# Designing a minibinder against a GntR-type protein

The target, an HTH gntR-type domain-containing protein: MDGIDDLSRLRAFIEGEAERGNTQLPPEPKLAEALDVSRGRLRTLLKRVEDEGLIWRHVGKGTFIGEREVDPTAPEWAADVSLGDIMDARRLLEPMLAGQAAINARPADLSAMEKSLTEMETAASYAQWKRLDERLHRLIATATRNPLLLLLHDTLRGQGRSGLDTRLNAVFGQETAPSATNRQHEAIVAAIRSGDPESAENAMRDHLTSVREQLFGLR

The starting binder, a 66-residue minibinder: MRTPEERREALRELYEEVKEAVEEQMGVDPEDYAISPEFKRLIDKAADDSSGEERGQLASILANIF

The two are predicted to dock like this:
């Protein structure tokens, strides 16, 4: 019974930790003890569940629940990308995406952006608002109608994830965005609707500059 | 359901985590990317009971950065 029962017990353990909101498994010695298996046996079991996509491992940091955010083609340079690099890249790229969206958006693209704005206005939680914000920026990249520009957008937005997301959700959980921030998003979408690429670029640049200035001041 | 004291402590802890993340993840001289006094004052103001707008402003700034 050991092989099949052990794997099932590990899957149940992982599911239980995920249901409790945990993102990381205990260290292997503690996990082996909890499952009453040898450490060698545990490594075999962990390999199986990793192959199933239930966990992933980071050398030196531990074993994490869920799909690894690792593109197998991800460049080694991604570990060297700073938050400052990301902010600078966003300020250069995202205004141009908005400008191209103003040129190439179709009516369905505009309708989707406007629906997102309405949903953001009534968002019930920080997490919901953040998903809608991320979706709105991705809708703008989609509206460029250029698959390579969308790929660049997705690559940029996939960088620099930090552990602060959980903390921010805990602190702000039931709050929504301030009205001034929603107005910045409205201005961007209105500029895109106008079909004027310079106006769309400026609206997006103003939004990103405002966010940076509020954290760091003028630099 | 937080008391004012619990809210203030949570925001203080958040400020320290943001400060550490900026210093660790910006990859630059801390003097070039110092957190503004205005942001610190926003943290302090957001702890007040009448400060829902300021808490919303904080949430938006941090969501767009992190």
């Amino acid at each position: 019974m050991d092989g099949i029962d052990d794997l099932s017990r590990l899957r149940a353990f992982i599911e239980g930790e995920a249901e409790r909101g945990n993102t990381q498994l205990p260290p292997e010695p503690k996990l082996a003890e909890a499952l009453d298996v040898s450490r060698g046996r545990l490594r075999t079991l962990l390999k199986r569940v990793e192959d199933e996509g239930l966990i992933w491992r980071h050398v030196g940091k531990g074993t994490f629940i869920g799909e690894r955010e690792v593109d197998p083609t991800a460049p080694e340079w991604a570990a060297d990308v700073s938050l400052g690099d990301i902010m600078d890249a966003r300020r250069l790229l995202e205004p141009m995406l908005a400008g191209q969206a103003a040129i190439n958006a179709r009516p369905a693209d505009l309708s989707a952006m406007e629906k997102s704005l309405t949903e953001m206005e009534t968002a019930a939680s920080y997490a919901q608002w953040k998903r809608l914000d991320e979706r709105l920026h991705r809708l703008i990249a989609t509206a460029t109608r250029n698959p390579l520009l969308l790929l660049l957008h997705d690559t940029l937005r996939g960088q620099g994830r930090s552990g602060l997301d959980t903390r921010l959700n805990a602190v702000f959980g039931q709050e929504t965005a301030p009205s001034a921030t929603n107005r910045q998003h409205e201005a961007i979408v209105a500029a895109i609707r106008s079909g004027d690429p310079e106006s769309a670029e400026n609206a997006m640049r103003d939004h990103l500059t405002s966010v940076r200035e509020q954290l760091f001041g003028l630099r | 359901m937080r008391t004012p004291e619990e809210r203030r402590e949570a925001l203080r802890e958040l400020y320290e985590e943001v400060k550490e993340a900026v210093e660790e993840q910006m990859g630059v001289d801390p003097e070039d990317y110092a957190i503004s006094p205005e942001f610190k004052r926003l943290i302090d103001k957001a702890a007040d009971d009448s400060s829902g707008e300021e808490r919303g402003q904080l949430a938006s700034i941090l969501a767009n950065i992190f």

The site was largely helical. Target L83, M87, L164, L168, V171, F172, V211, L215 and F216 offered hydrophobic surface, alongside charged residues such as R90, K130 and R167. Every structure and binding effect described here was computed, not measured.

## Trial 1: F39→Y

F39→Y was predicted to weaken binding sharply. Binder F39, in helix 2, had rested against target L215, but with tyrosine no reliable complex emerged. The added hydroxyl may have been hard to accommodate in a nonpolar spot. The starting design remained the running best.

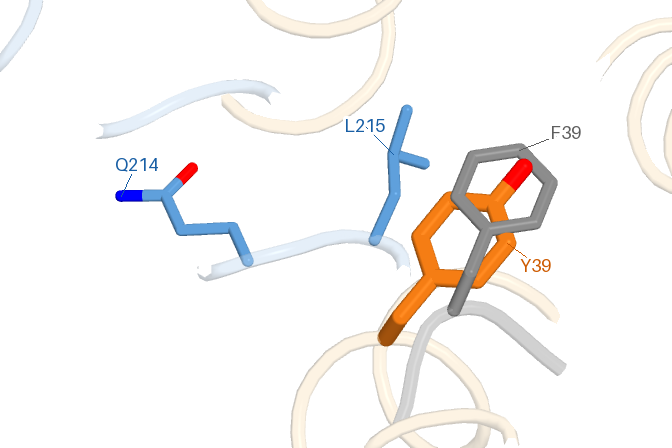
F39→Y beside target Q214 and L215, with the old side chain gray, the new one orange and target residues blue. In every panel, a dashed line is a polar contact in that particular model; the text follows the consensus of the predictions, so the two can differ.

## Trial 2: F66→Y

F66→Y was computed to be unfavorable and was dropped. The binder's last residue had lain against target L83 and L164, and tyrosine left the binding arrangement uncertain. Those leucines probably suited a purely hydrocarbon ring better.

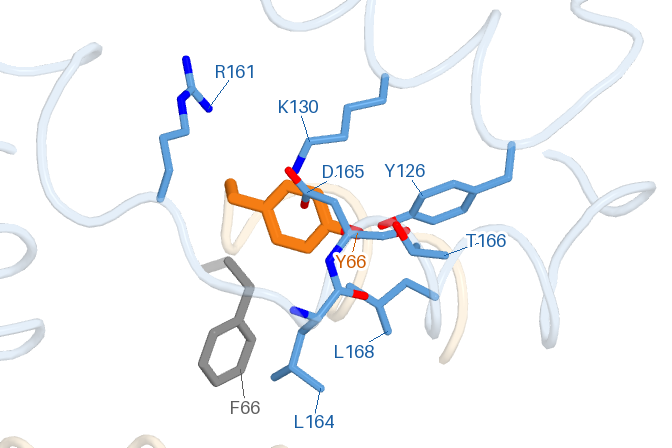
F66→Y, overlaid on the earlier pose, near target Y126, K130, L164 and L168.

## Trial 3: N64→E

N64→E was predicted to strengthen binding and became the running best. In binder helix 3, asparagine had touched target V211 and hydrogen-bonded to R90 through its backbone. Glutamate kept both, adding a salt bridge to R90 and a hydrogen bond to H207. These apparently outweighed the nearby negative charge of target D133.

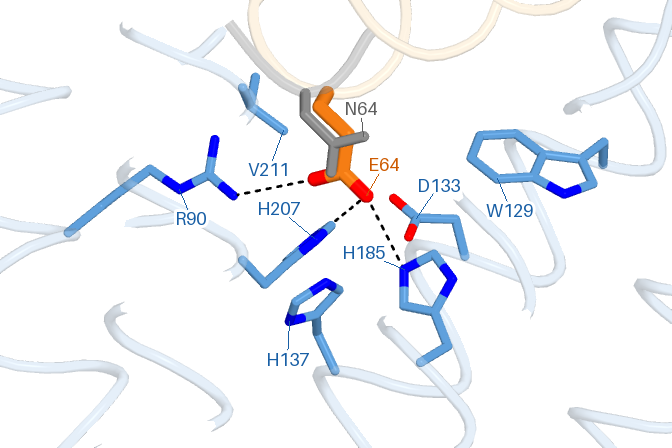
N64→E among target R90, D133, H207 and V211.

## Trial 4: I65→Y

With I65→Y, predicted binding was essentially unchanged, so isoleucine stayed. It had contacted target V211 and L215 from helix 3, and the larger ring also reached M87, R212 and F216. Binder A63 lost touch with target W129, however, perhaps offsetting the gain.

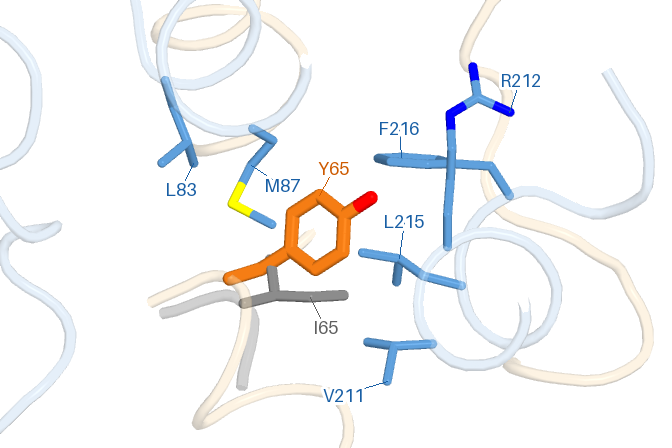
I65→Y with target M87, V211, R212, L215 and F216.

## Trial 5: F39→L

F39→L was predicted to be harmful and was set aside. Leucine still met target L215, but binder S36 lost a hydrogen bond to that residue's backbone. Together with the tyrosine result, this suggested that phenylalanine's shape mattered as well as its hydrophobicity.

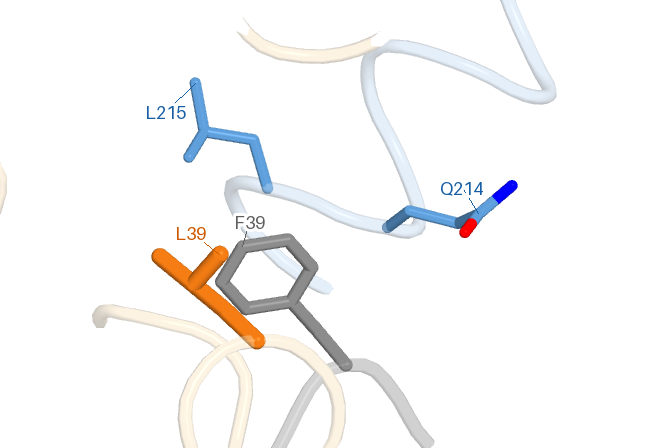
F39→L beside target Q214 and L215.

## Trial 6: E17→D/A21→V/A34→E

The E17→D/A21→V/A34→E variant was predicted to bind better, and all three mutations were carried forward. In helix 1, the shorter D17 kept the salt bridge to target R167, while V21 offered target L164 a larger hydrophobic group. Loop position 34 only grazed the target, before and after. Binder Q25 also gained a hydrogen bond to the backbone of target S162. No single mutation could be credited.

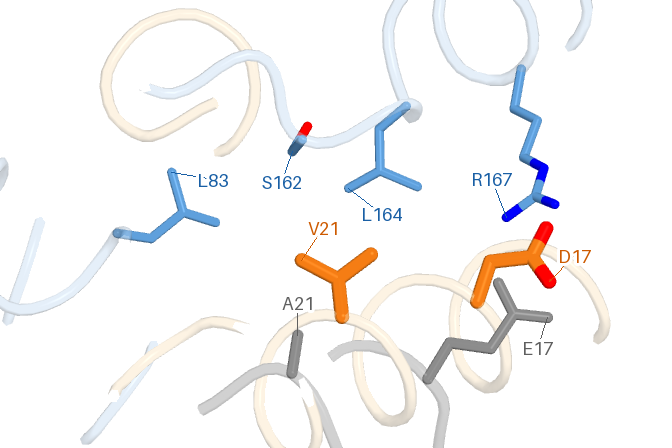
E17→D and A21→V near target S162, L164 and R167.

## Trial 7: F39→V/A63→D

F39→V/A63→D was computed to be highly unfavorable and was discarded. The complex could no longer be modelled reliably. Valine removed the ring that had met target L215, and aspartate put a charge where helix 3's small A63 had nestled against target Y126, W129 and K130. Either could have been responsible.

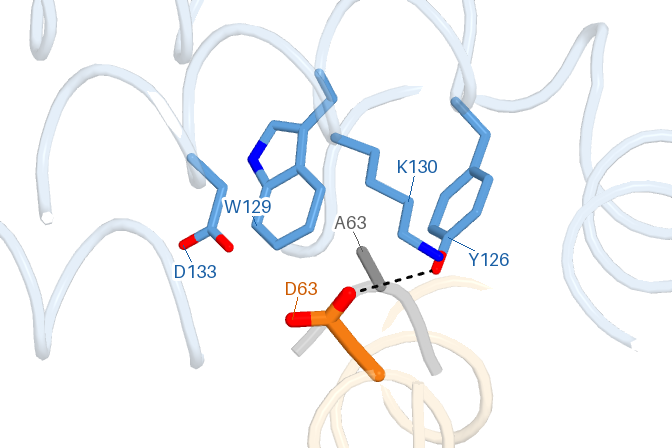
A63→D among target Y126, W129, K130 and D133.

## Trial 8: R2→E/S60→T

R2→E/S60→T was predicted to be harmless, but no better, and was not kept. Near the binder's N terminus, glutamate gave up arginine's hydrogen bonds to the backbone of target A170 and V171. In helix 3, threonine retained the contact with target W129 and added A177. The lost bonds were perhaps dispensable, or offset by new contacts.

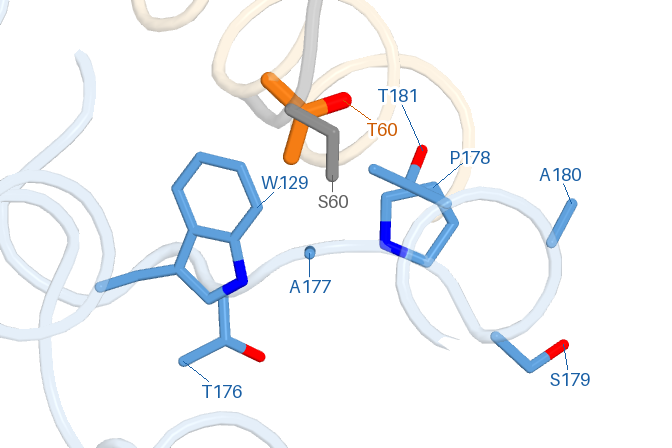
S60→T near target W129, A177 and T181.

## Trial 9: I35→T

Predicted binding weakened with I35→T, so isoleucine remained. From a binder loop, it had leaned on target L215, whereas threonine made no lasting contact. The smaller, more polar side chain was probably a poorer partner for leucine.

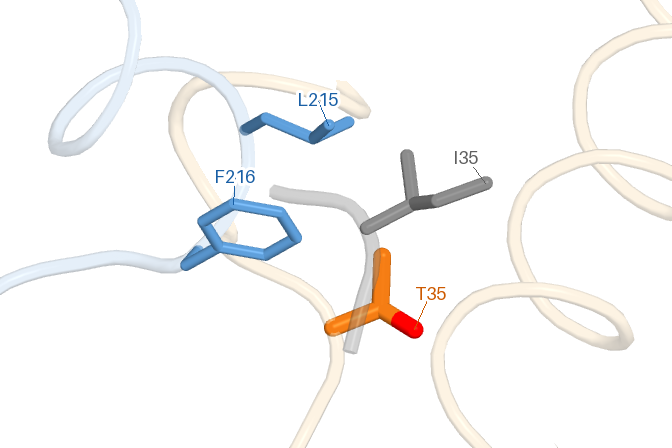
I35→T beside target L215 and F216.

## Trial 10: L11→A/M26→Y

L11→A/M26→Y was predicted to weaken binding greatly and was rejected. In helix 1, position 11 traded target V171 for F172. Loop residue 26 still reached target L83 and F216, but lost M87 and its backbone hydrogen bonds to S82 and G84. Neighboring binder Q25 lost hydrogen bonds too. A rigid ring may have disturbed this stretch, though the alanine's share was unknown.

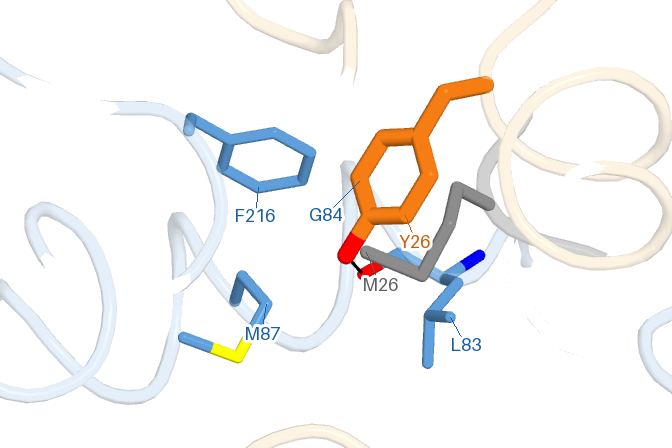
M26→Y with target L83, G84, M87 and F216.

## Trial 11: E34→L

E34→L made little difference to predicted binding, and glutamate stayed. Both side chains merely brushed target L215 and F216, so this loop position probably had little opportunity to exploit a hydrophobic residue.

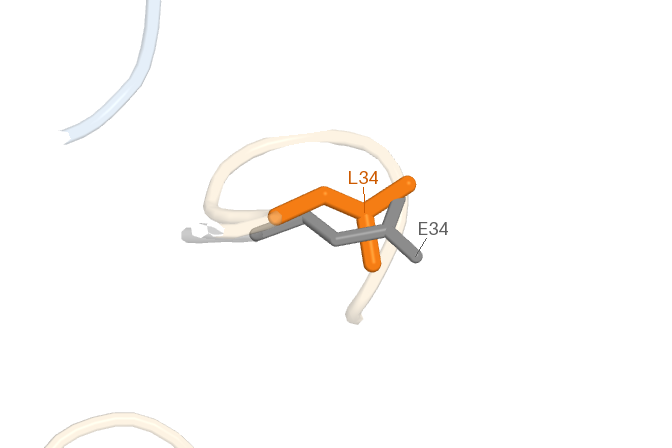
E34→L, with no target residue close enough to be drawn.

## Trial 12: S60→M/F66→I

The S60→M/F66→I variant was predicted to bind far worse and was abandoned. No dependable arrangement was found. Binder S60 had sat against target W129, and F66 against L83, S162, L164 and L215. Methionine may have crowded the first site, or isoleucine underfilled the second.

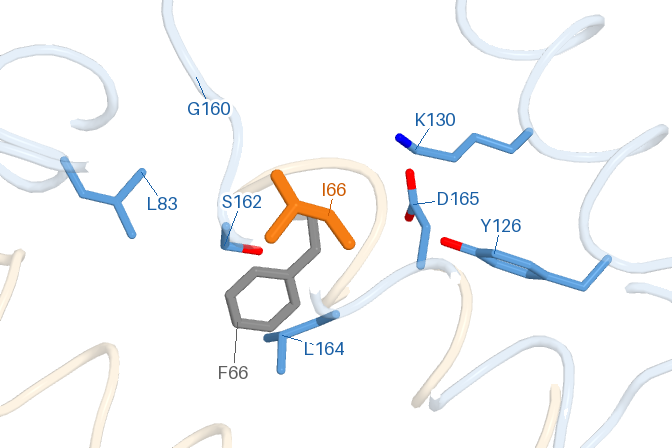
F66→I near target L83, S162 and L164.

## Trial 13: Q25→M/A63→P/I65→L

Q25→M/A63→P/I65→L was predicted to be very harmful, leaving the running best unchanged. The binder's placement became uncertain. Methionine could not reproduce Q25's side-chain hydrogen bond to target S162, proline risked distorting helix 3, and leucine reshaped the side chain facing target M87, V211 and L215. Their effects could not be separated.

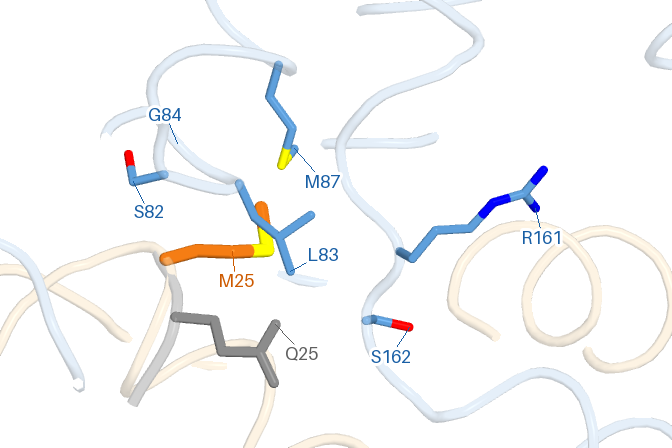
Q25→M, overlaid on the earlier pose, near target L83, G84 and S162.

## Trial 14: A63→G/I65→Y

A63→G/I65→Y was computed to be favorable and became the running best. Glycine gave up alanine's packing on target Y126, W129 and K130 but kept the backbone hydrogen bond to K130. Tyrosine extended the contacts at position 65 to target R212 and F216. I65→Y alone had been neutral in an earlier design, so glycine may have let the helix settle around the ring, although it was never tried alone.

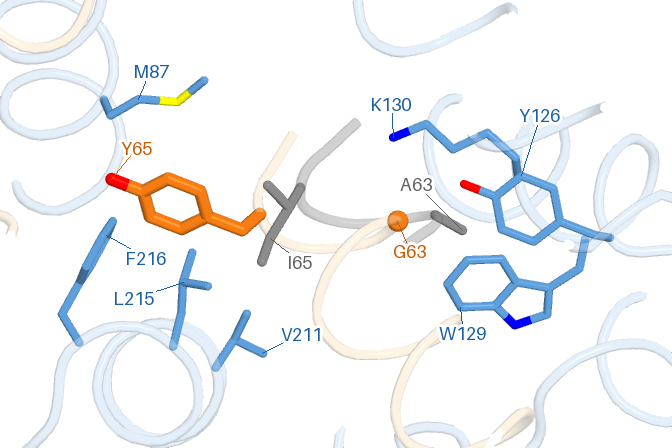
A63→G and I65→Y with target W129, K130, V211, L215 and F216.

## Trial 15: E64→P

E64→P was predicted to weaken binding, so glutamate was retained. By now, binder E64 hydrogen-bonded to target T181, H185 and H207. Proline still packed there and made a backbone hydrogen bond to R90, but lost those side-chain bonds. That loss, perhaps with helix strain, plausibly explained the decline.

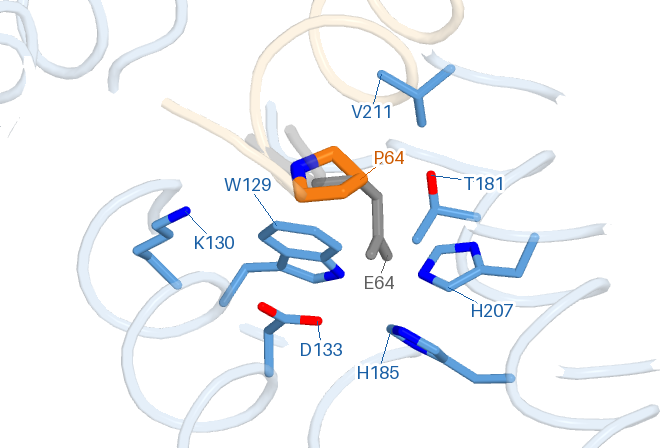
E64→P among target T181, H185, H207 and V211.

## Trial 16: L11→I/D32→E/S36→D

L11→I/D32→E/S36→D was computed to be roughly neutral and was not adopted. Position 11 barely reached target V171 either way, and loop residue 32 lost its backbone hydrogen bond to target R212. D36 exchanged serine's side-chain bonds to the backbone of target Q214 and L215 for one to G217, while keeping its backbone pairing with L215. Gains and losses may have balanced.

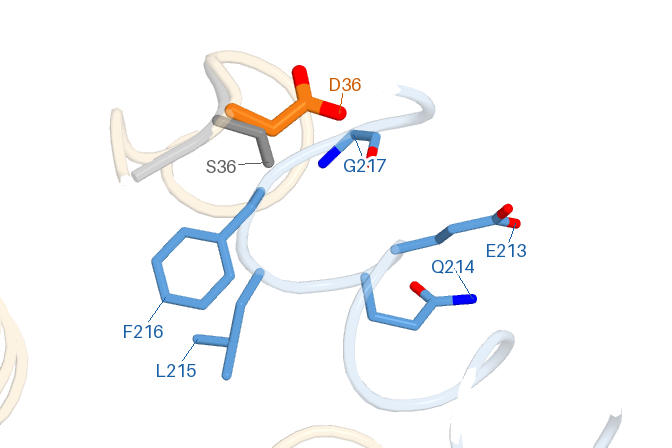
S36→D beside target Q214, L215, F216 and G217.

## What this target wants

The overall best came from trial 14: MRTPEERREALRELYEDVKEVVEEQMGVDPEDYEISPEFKRLIDKAADDSSGEERGQLASILGEYF

It carried E17→D/A21→V/A34→E/A63→G/N64→E/I65→Y and was predicted to bind far better than the start, with a confidently modelled interface.

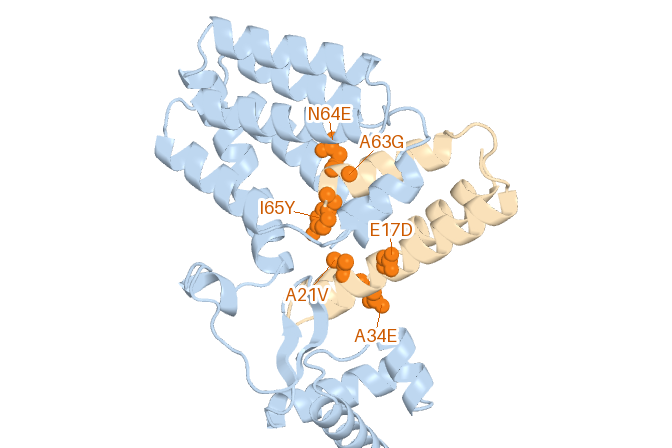
The final complex, with the target pale blue, the binder pale orange and side chains changed from the start as orange spheres.

The predictions favored phenylalanine at binder position 39, against target L215, and at 66, against L83 and L164. They favored glutamate at 64, facing the target's histidines, and glycine at 63 paired with tyrosine at 65. Isoleucine was preferred to threonine at 35, although its contact with L215 later faded.

The best model also used acidic binder residues 13 and 17 against target R167, hydrophobic residues 14, 21, 58 and 62 along the target's L164 to F172 surface, and Q25 and M26 for hydrogen bonds around target L83. Binder position 34 tolerated quite different side chains.

The predictions argued against tyrosine at 39 or 66, leucine at 39 and proline at 64. Aspartate or proline at 63, tyrosine at 26 and isoleucine at 66 also deserved caution, though each was tried only alongside other mutations.